# A nanobody against an archaeal AsnC/Lrp domain

A tryptophan on a helix is the landmark of this binding site, which continues along the helix and across to a neighbouring strand. The target is an AsnC/Lrp ligand binding domain-containing transcription regulator from an unclassified Candidatus Bathyarchaeota, and the sequence may represent just one domain. The binder is a nanobody of 123 residues. Every structure and binding outcome here comes from computation, and none has been measured.

Target sequence: MIIFIFCENLKGFLGAFCEAGFSDRLLVLKEQYYLVCHMQISVYILVQVEKGEPWRVAAEISKMQGIKTVHTVTGQYDIIVFAELDGLDVLKDIVKEMHKIEGVQHTQTAVCIP

Starting nanobody: QVQLVESGGGLAKPGGSLRLSCVATGTLSSDNDKGWYRQAPGKDRELVAEITSGGDAIYADSVKGRFTISRDDAKNAVYLQMSDLKSEDTAVYYCNIRDFRRSSYYGIIEIYWGQGTRVTVSS

The predicted pose of the binder on its target:
């Protein structure tokens, strides 16, 4: 299982695998940051939609590259998306594209860890 | 579970023809969309053609009139007949299937991709 780290914000999302605060460790983190940001990752994206049928939004999400399954669900969120992506930069782009879909209100992303 | 097996790529001359085939192993629902995407070096993957379970087809503007998509549900297959090939059609072509399963309680969409088949049109 691959340990996943967000590349979107080096200071905010480098997990326990990459700690800030040491100058020599920061140099190592820079090299490992590049390597980790280009690793394949698995993510779940939870989507809230506006009033209306969530199936239309789910169908639009299903056309995006990297998406593996899309479930319409009950509860706080309306859609659960599973994706396999070629790095955290791709995740950032996918989330931005999701928010362009009419009716998408809120998303929350969970990166899979072993 | 479902795996896509692509074939029919290769080398062609401008003005030539190729027929791509994609056969799904495993079980699909009766409601699914099948299609072909392509990716040329240095470019993003783009839709080439898609066909719904109802038989409605959509084509990229760049291939309209030259390519024809079809499906054979008995074989779990989708085909792309490519005619009047141009150097701009050089790319890796990927089969895509979106399988829709919906009930009164929930819905799921599963998305499958092939490994790709290379098409080269001599320049």
């Amino acid at each position: 299982m691959i340990i996943f780290i967000f590349c979107e914000n080096l200071k905010g999302f480098l997990g326990a695998f990459c700690e800030a605060g040491f100058s020599d460790r920061l140099l190592v983190l820079k090299e490992q940051y590049y390597l980790v940001c280009h690793m394949q990752i698995s993510v779940y994206i939870l989507v809230q939609v506006e009033k209306g049928e969530p199936w239309r939004v789910a169908a639009e999400i299903s056309k995006m590259q990297g998406i593996k399954t899309v479930h319409t669900v009950t509860g706080q969120y309306d859609i659960i998306v599973f994706a396999e992506l070629d790095g955290l930069d791709v995740l950032k782009d996918i989330v931005k594209e999701m928010h362009k879909i009419e009716g998408v209100q809120h998303t929350q992303t969970a990166v899979c860890i072993p | 579970q479902v795996q896509l097996v692509e074939s029919g790529g290769g080398l062609a001359k401008p003005g030539g023809s190729l027929r791509l085939s994609c056969v799904a192993t495993g079980t699909l629902s009766s409601d699914n969309d099948k299609g072909w995407y392509r990716q040329a070096p240095g470019k993003d993957r783009e839709l080439v053609a898609e066909i719904t379970s109802g038989g409605d087809a959509i084509y990229a503007d760049s291939v309209k009139g030259r390519f024809t998509i079809s499906r054979d549900d008995a074989k779990n297959a989708v085909y792309l007949q490519m005619s009047d090939l141009k150097s701009e059609d050089t790319a890796v072509y990927y089969c895509n299937i979106r399988d829709f399963r919906r009930s009164s309680y929930y819905g799921i969409i599963e998305i499958y991709w092939g490994q790709g088949t290379r098409v080269t049109v001599s320049s």

Residues are numbered sequentially along each chain, without an antibody numbering scheme. The target's tryptophan is W55, followed on the helix by A58, A59, S62 and K63. A loop carrying Q65 and I67 leads into the strand from K68 to T72. The nanobody meets this surface mostly through its CDR3 loop, where all the substitutions lie. Each variant carries one substitution and is compared with the parent, meaning the best design so far.

## Where CDR3 meets the helix and strand

Is G107Y something I'd regret ordering?

Probably, since predicted binding gets far worse. In the parent, the nanobody's G107 hydrogen-bonds through its backbone to the target's T72. The variant cannot be placed on the target with confidence, so its contacts are unknown. Glycine fits tight spaces and adopts backbone angles that other residues find difficult, and tyrosine may take away either advantage.

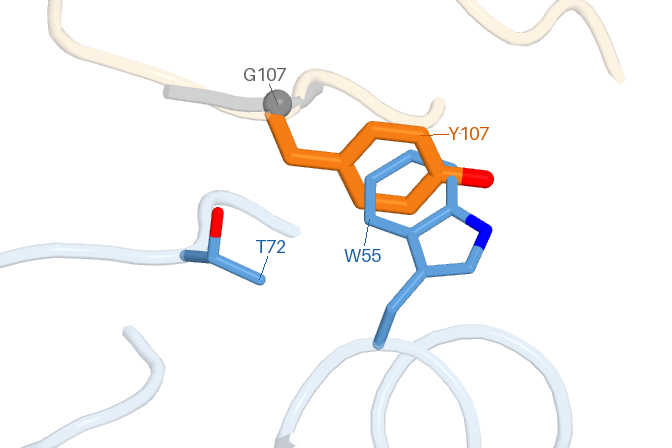
G107Y laid onto the parent's pose near W55 and T72, with the old side chain in gray, the new one in orange and target residues in blue. Each close-up shows one of several predicted models, with close polar atoms joined by dashes; the text follows the consensus of the predictions, so the two can differ.

Is R102Y predicted to be favourable or unfavourable for binding?

Strongly unfavourable. The nanobody's R102 rests against the target's W55, while the tyrosine variant yields no dependable pose. Arginine has a long, flexible chain and a flat, positively charged tip, a combination well suited to an indole ring. Tyrosine is flat too, but it probably cannot replace that reach and charge.

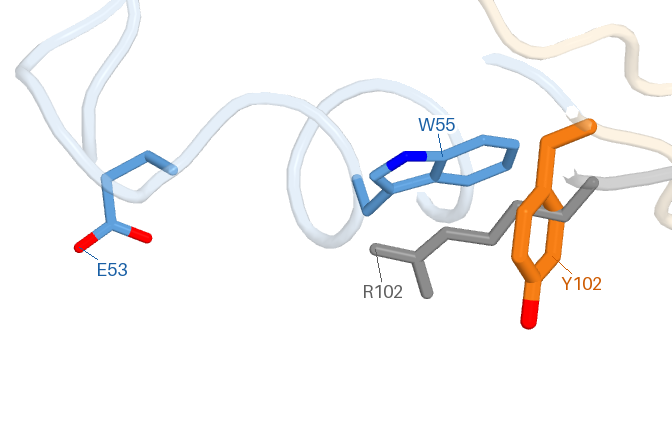
R102Y in close-up, with the target's E53 and W55.

Does I111E favour binding or disfavour it?

The prediction disfavours it heavily. The nanobody's I111 lies against the target's S62, I67 and K68, and its backbone hydrogen-bonds to that of K68. With glutamate, the model finds no convincing arrangement. A nearby lysine might seem to invite an acid, but the likely cost is losing nonpolar contact with I67 and partly burying a charge.

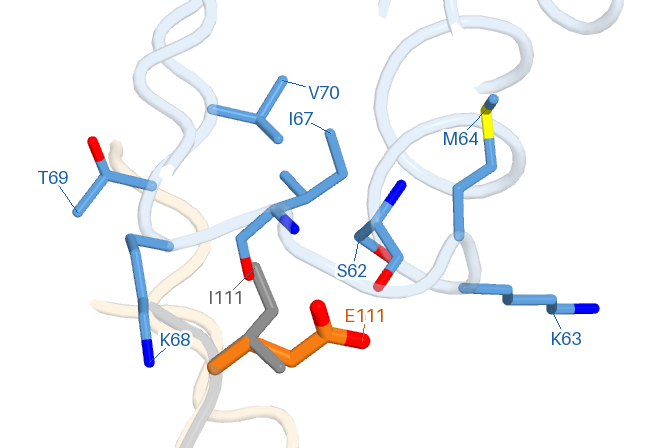
I111E laid onto the parent's pose, among target residues including S62, I67 and K68.

Honestly, is I109T bad news for binding?

Yes, predicted binding suffers badly. The nanobody's I109 links helix and strand: its side chain nestles among the target's W55, A58, A59 and S62, while its backbone pairs with V70. The threonine variant has no reliable placement. Threonine keeps the branch at the beta carbon but is shorter and polar, so it probably fills this largely nonpolar patch poorly.

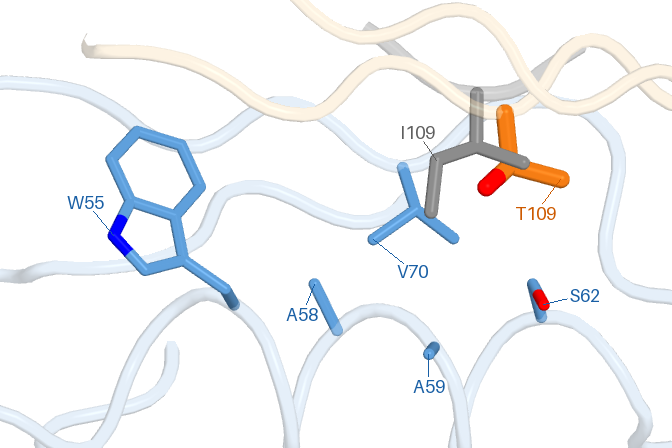
I109T beside the target's W55, A58, A59, S62 and V70.

## Along the target's strand

Is the E110T variant a poorer binder than the parent?

No, it is predicted to be a better one. The nanobody's E110 only grazes the target's K68 and T69, and threonine does the same, so the contacts do not explain the gain. One possibility is that a beta-branched residue, being comfortable in an extended backbone, steadies the stretch of CDR3 that pairs with the target's strand. E110T is carried forward into the new parent.

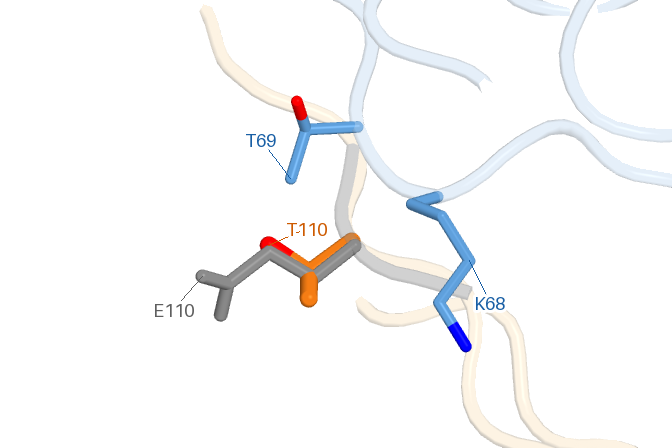
E110T next to the target's K68 and T69.

Would I regret ordering I108T?

No, it improves predicted binding. The nanobody's I108 leans on the target's H71, and threonine keeps that contact while adding a hydrogen bond to it. Histidine can donate or accept a hydrogen bond, which makes a small hydroxyl-bearing neighbour a good match and plausibly accounts for the gain. The parent now carries both I108T and E110T.

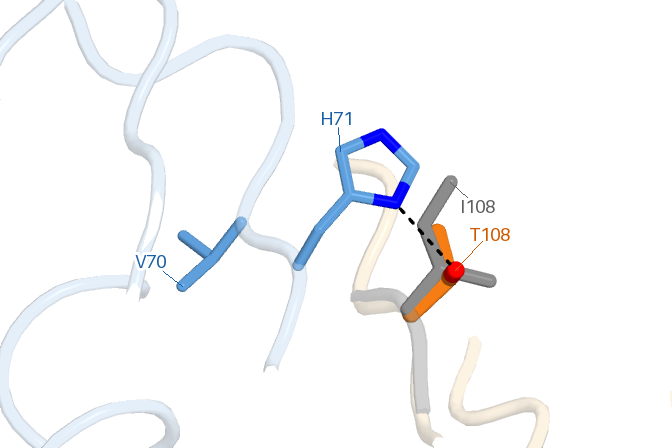
I108T alongside the target's V70 and H71.

Does I109V come out favourable or unfavourable for binding?

Very unfavourable, in the model. Valine preserves the backbone hydrogen bond to the target's V70 and still reaches W55 and S62, but it loses the contacts isoleucine makes with A58 and A59. The side chains differ by just one carbon. The result suggests that being nonpolar and beta-branched is insufficient here, and that the residue must also reach the alanines on the helix.

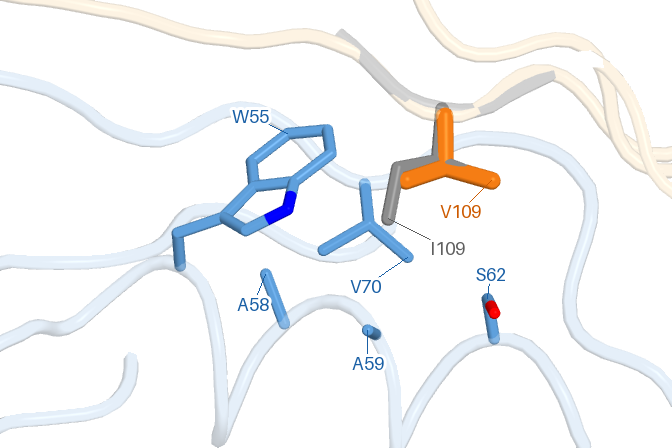
I109V with the target's W55, A58, A59, S62 and V70.

Does the prediction favour T108P or disfavour it?

It disfavours it sharply. The nanobody's T108 touches and hydrogen-bonds to the target's H71, whereas the proline variant has no trustworthy pose. Proline lacks the hydroxyl, but so does the starting isoleucine, so that is unlikely to be the whole reason. Its ring also restricts the backbone, probably disturbing the strand pairing of the neighbouring residues 107 and 109.

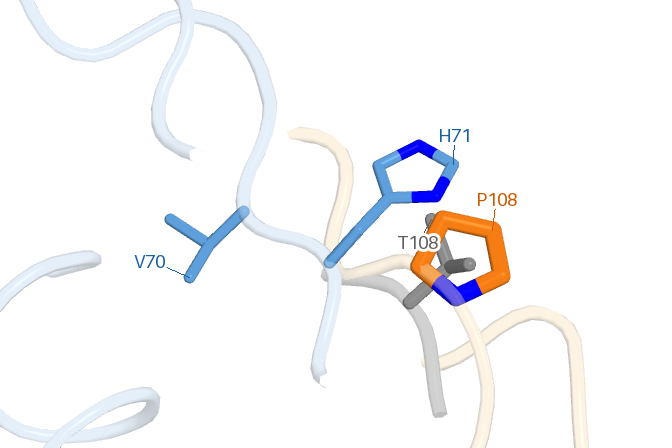
T108P near the target's V70 and H71.

Frankly, is I109L bad news?

Yes, predicted binding falls a long way. The parent's isoleucine fits against the target's W55, A58, A59 and S62, but with leucine the complex cannot be modelled confidently. Leucine has the same size and a similar nonpolar character, with its branch one carbon further out. That points to a need for a particular shape, perhaps along with isoleucine's stronger preference for strands.

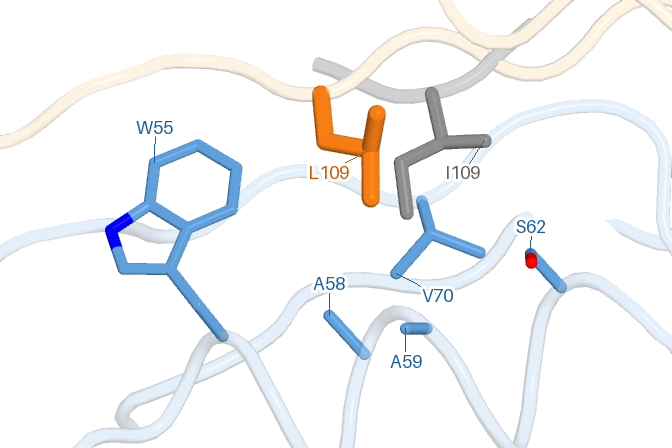
I109L shown with W55, A58, A59, S62 and V70 of the target.

Is the I109N variant a weaker binder than the parent?

Yes, it is expected to be much weaker. No credible pose emerges to show what becomes of the parent's contacts with the target's helix or its backbone bond to V70. Asparagine branches where leucine does and presents a polar amide to a tryptophan and two alanines. It probably misses both the shape and the chemistry that isoleucine supplies.

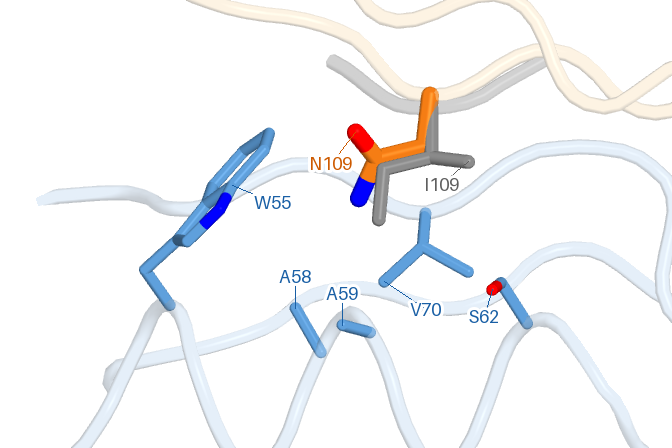
I109N laid onto the parent's pose, with the target's W55, A58, A59, S62 and V70.

Is T110I an order I'd regret?

Not really, as predicted binding is about the same. The nanobody's T110 only brushes the target's K68 and T69, while isoleucine makes fuller contact with T69 to no evident benefit. Both residues are uncharged and beta-branched, which fits the idea that those traits matter more here than side-chain contact does. The parent keeps T110.

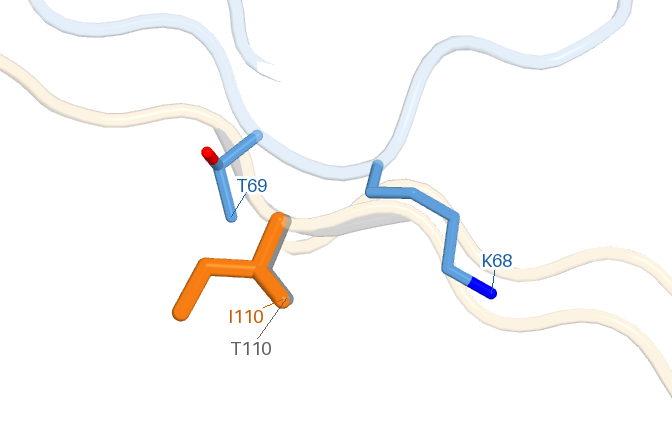
T110I beside the target's K68 and T69.

## Around W55 and along the helix

Is R102Q favourable or unfavourable for binding?

Unfavourable, according to the prediction. Like the parent's arginine, glutamine lies against the target's W55, and it also forms a hydrogen bond to that residue. An extra hydrogen bond therefore does not guarantee a better design. Glutamine is shorter and neutral, so the loss may reflect a missing cation–π attraction between arginine and the indole ring.

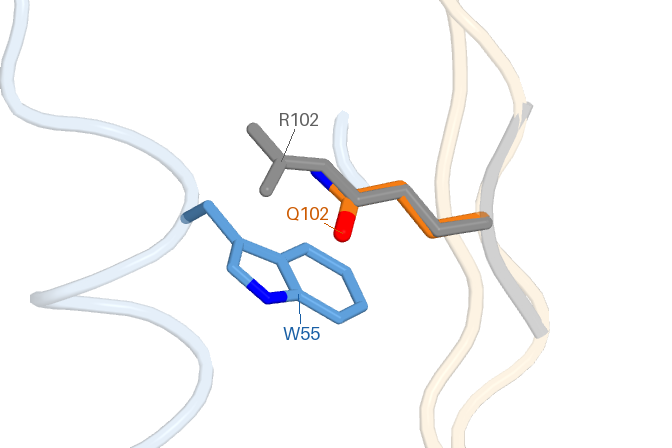
R102Q against the target's W55.

Does G107S favour binding or work against it?

It works strongly against predicted binding. Serine retains the backbone-to-backbone hydrogen bond with the target's T72 and gains contact with W55, but glycine's additional bond to T72 disappears. Since a small side chain fares badly here as well as a large one, the position probably depends on glycine's close approach or its backbone freedom.

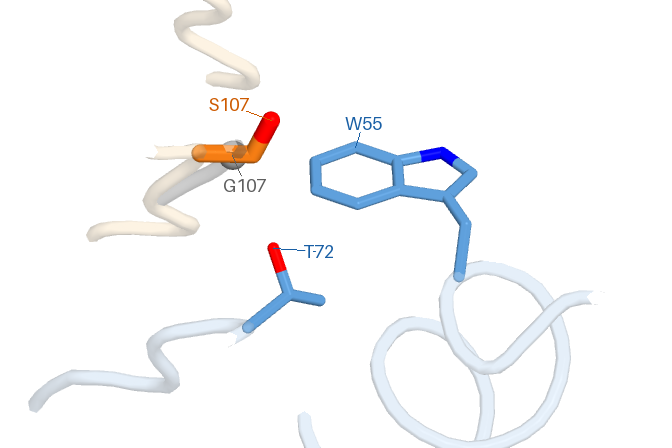
G107S with the target's W55 and T72.

Is R102H bad news for binding, then?

Yes, binding is predicted to suffer. Histidine touches the target's W55 just as arginine does, so the contacts alone do not account for the drop. It is shorter and mostly uncharged at neutral pH, which is consistent with a preference for a long, positive side chain at this nanobody position.

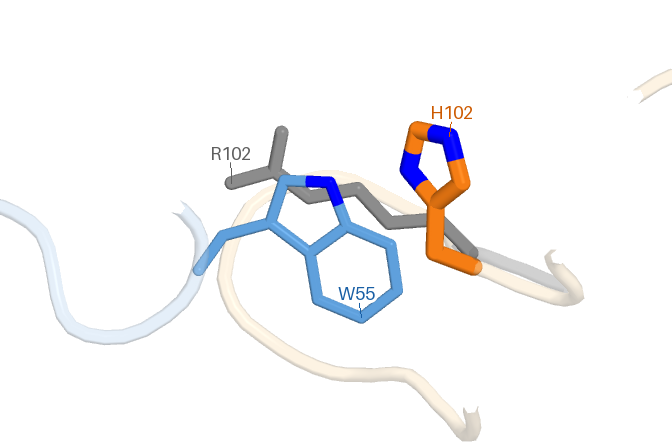
R102H next to the target's W55.

Is R102Y a poorer binder when made in the parent that carries T108 and T110?

Yes, it is predicted to be far poorer in this background too. This time a pose is available, with tyrosine taking arginine's place against the target's W55. Simply touching the tryptophan seems insufficient. Tyrosine lacks the positive charge, as glutamine and histidine largely do, and its rigid bulk may explain why it costs more.

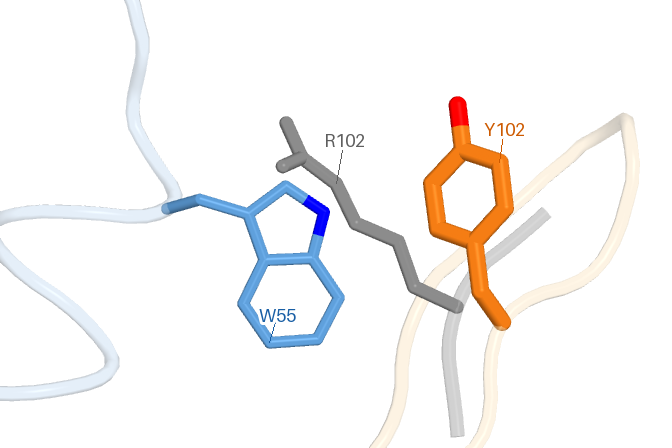
R102Y beside the target's W55.

Would I regret putting R98K on the order?

Probably, because predicted binding gets worse. In the parent, the nanobody's R98 hydrogen-bonds to the target's S62 and lies against both S62 and K63, despite sharing a positive charge with K63. Lysine keeps only the contact with S62. Elsewhere, the nanobody's Y106 comes to touch the target's P54 and T72, without making up the difference. Arginine's broad, hydrogen-bonding tip seems worth more than relief from the nearby like charge, and the parent keeps R98.

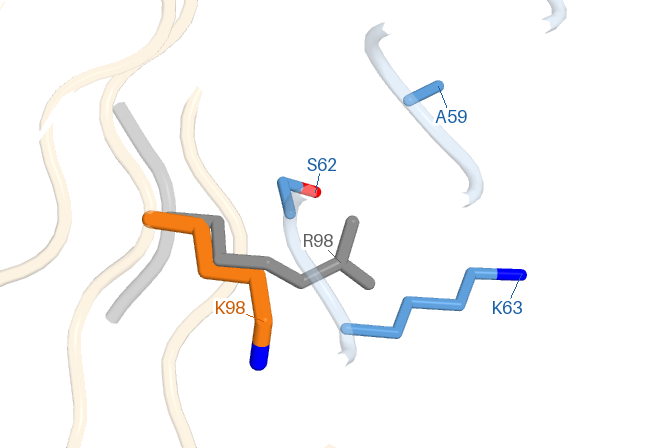
R98K with the target's A59, S62 and K63.

## The whole interface

The best design is the starting nanobody with I108T and E110T. It is predicted to bind far better than the starting design, although confidence in its modelled interface is only moderate.

Final nanobody: QVQLVESGGGLAKPGGSLRLSCVATGTLSSDNDKGWYRQAPGKDRELVAEITSGGDAIYADSVKGRFTISRDDAKNAVYLQMSDLKSEDTAVYYCNIRDFRRSSYYGTITIYWGQGTRVTVSS

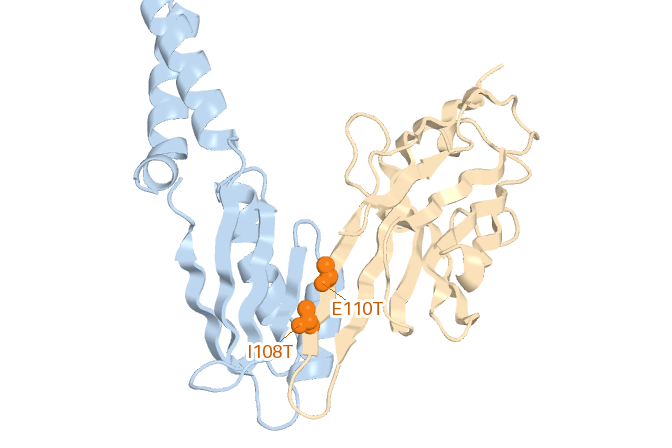
The whole final complex, with the target in pale blue, the nanobody in pale orange and the side chains changed by I108T and E110T as orange spheres.

What does this target want from a binder?

The predictions favour an extended stretch of CDR3 whose backbone pairs with the target's strand, with G107 bonding to T72, I109 to V70 and I111 to K68. Position 107 appears to need glycine. Position 109 calls for isoleucine to fit against W55, A58, A59 and S62, and even valine and leucine are poor replacements. Isoleucine also suits position 111, beside the target's I67, though glutamate is the only alternative tested.

Between those anchors, the predictions favour threonine at 108, where it can hydrogen-bond to the target's H71. Position 110 is more tolerant, with threonine and isoleucine doing about equally well. On the helix, arginine is preferred at 102 against W55 and at 98 against S62 and K63. The nanobody's F100 also touches W55, but its importance is untested.

The modelled outcomes argue against a side chain at 107, proline at 108, any shortening or reshaping at 109, glutamate at 110 or 111, and the tested replacements for either arginine.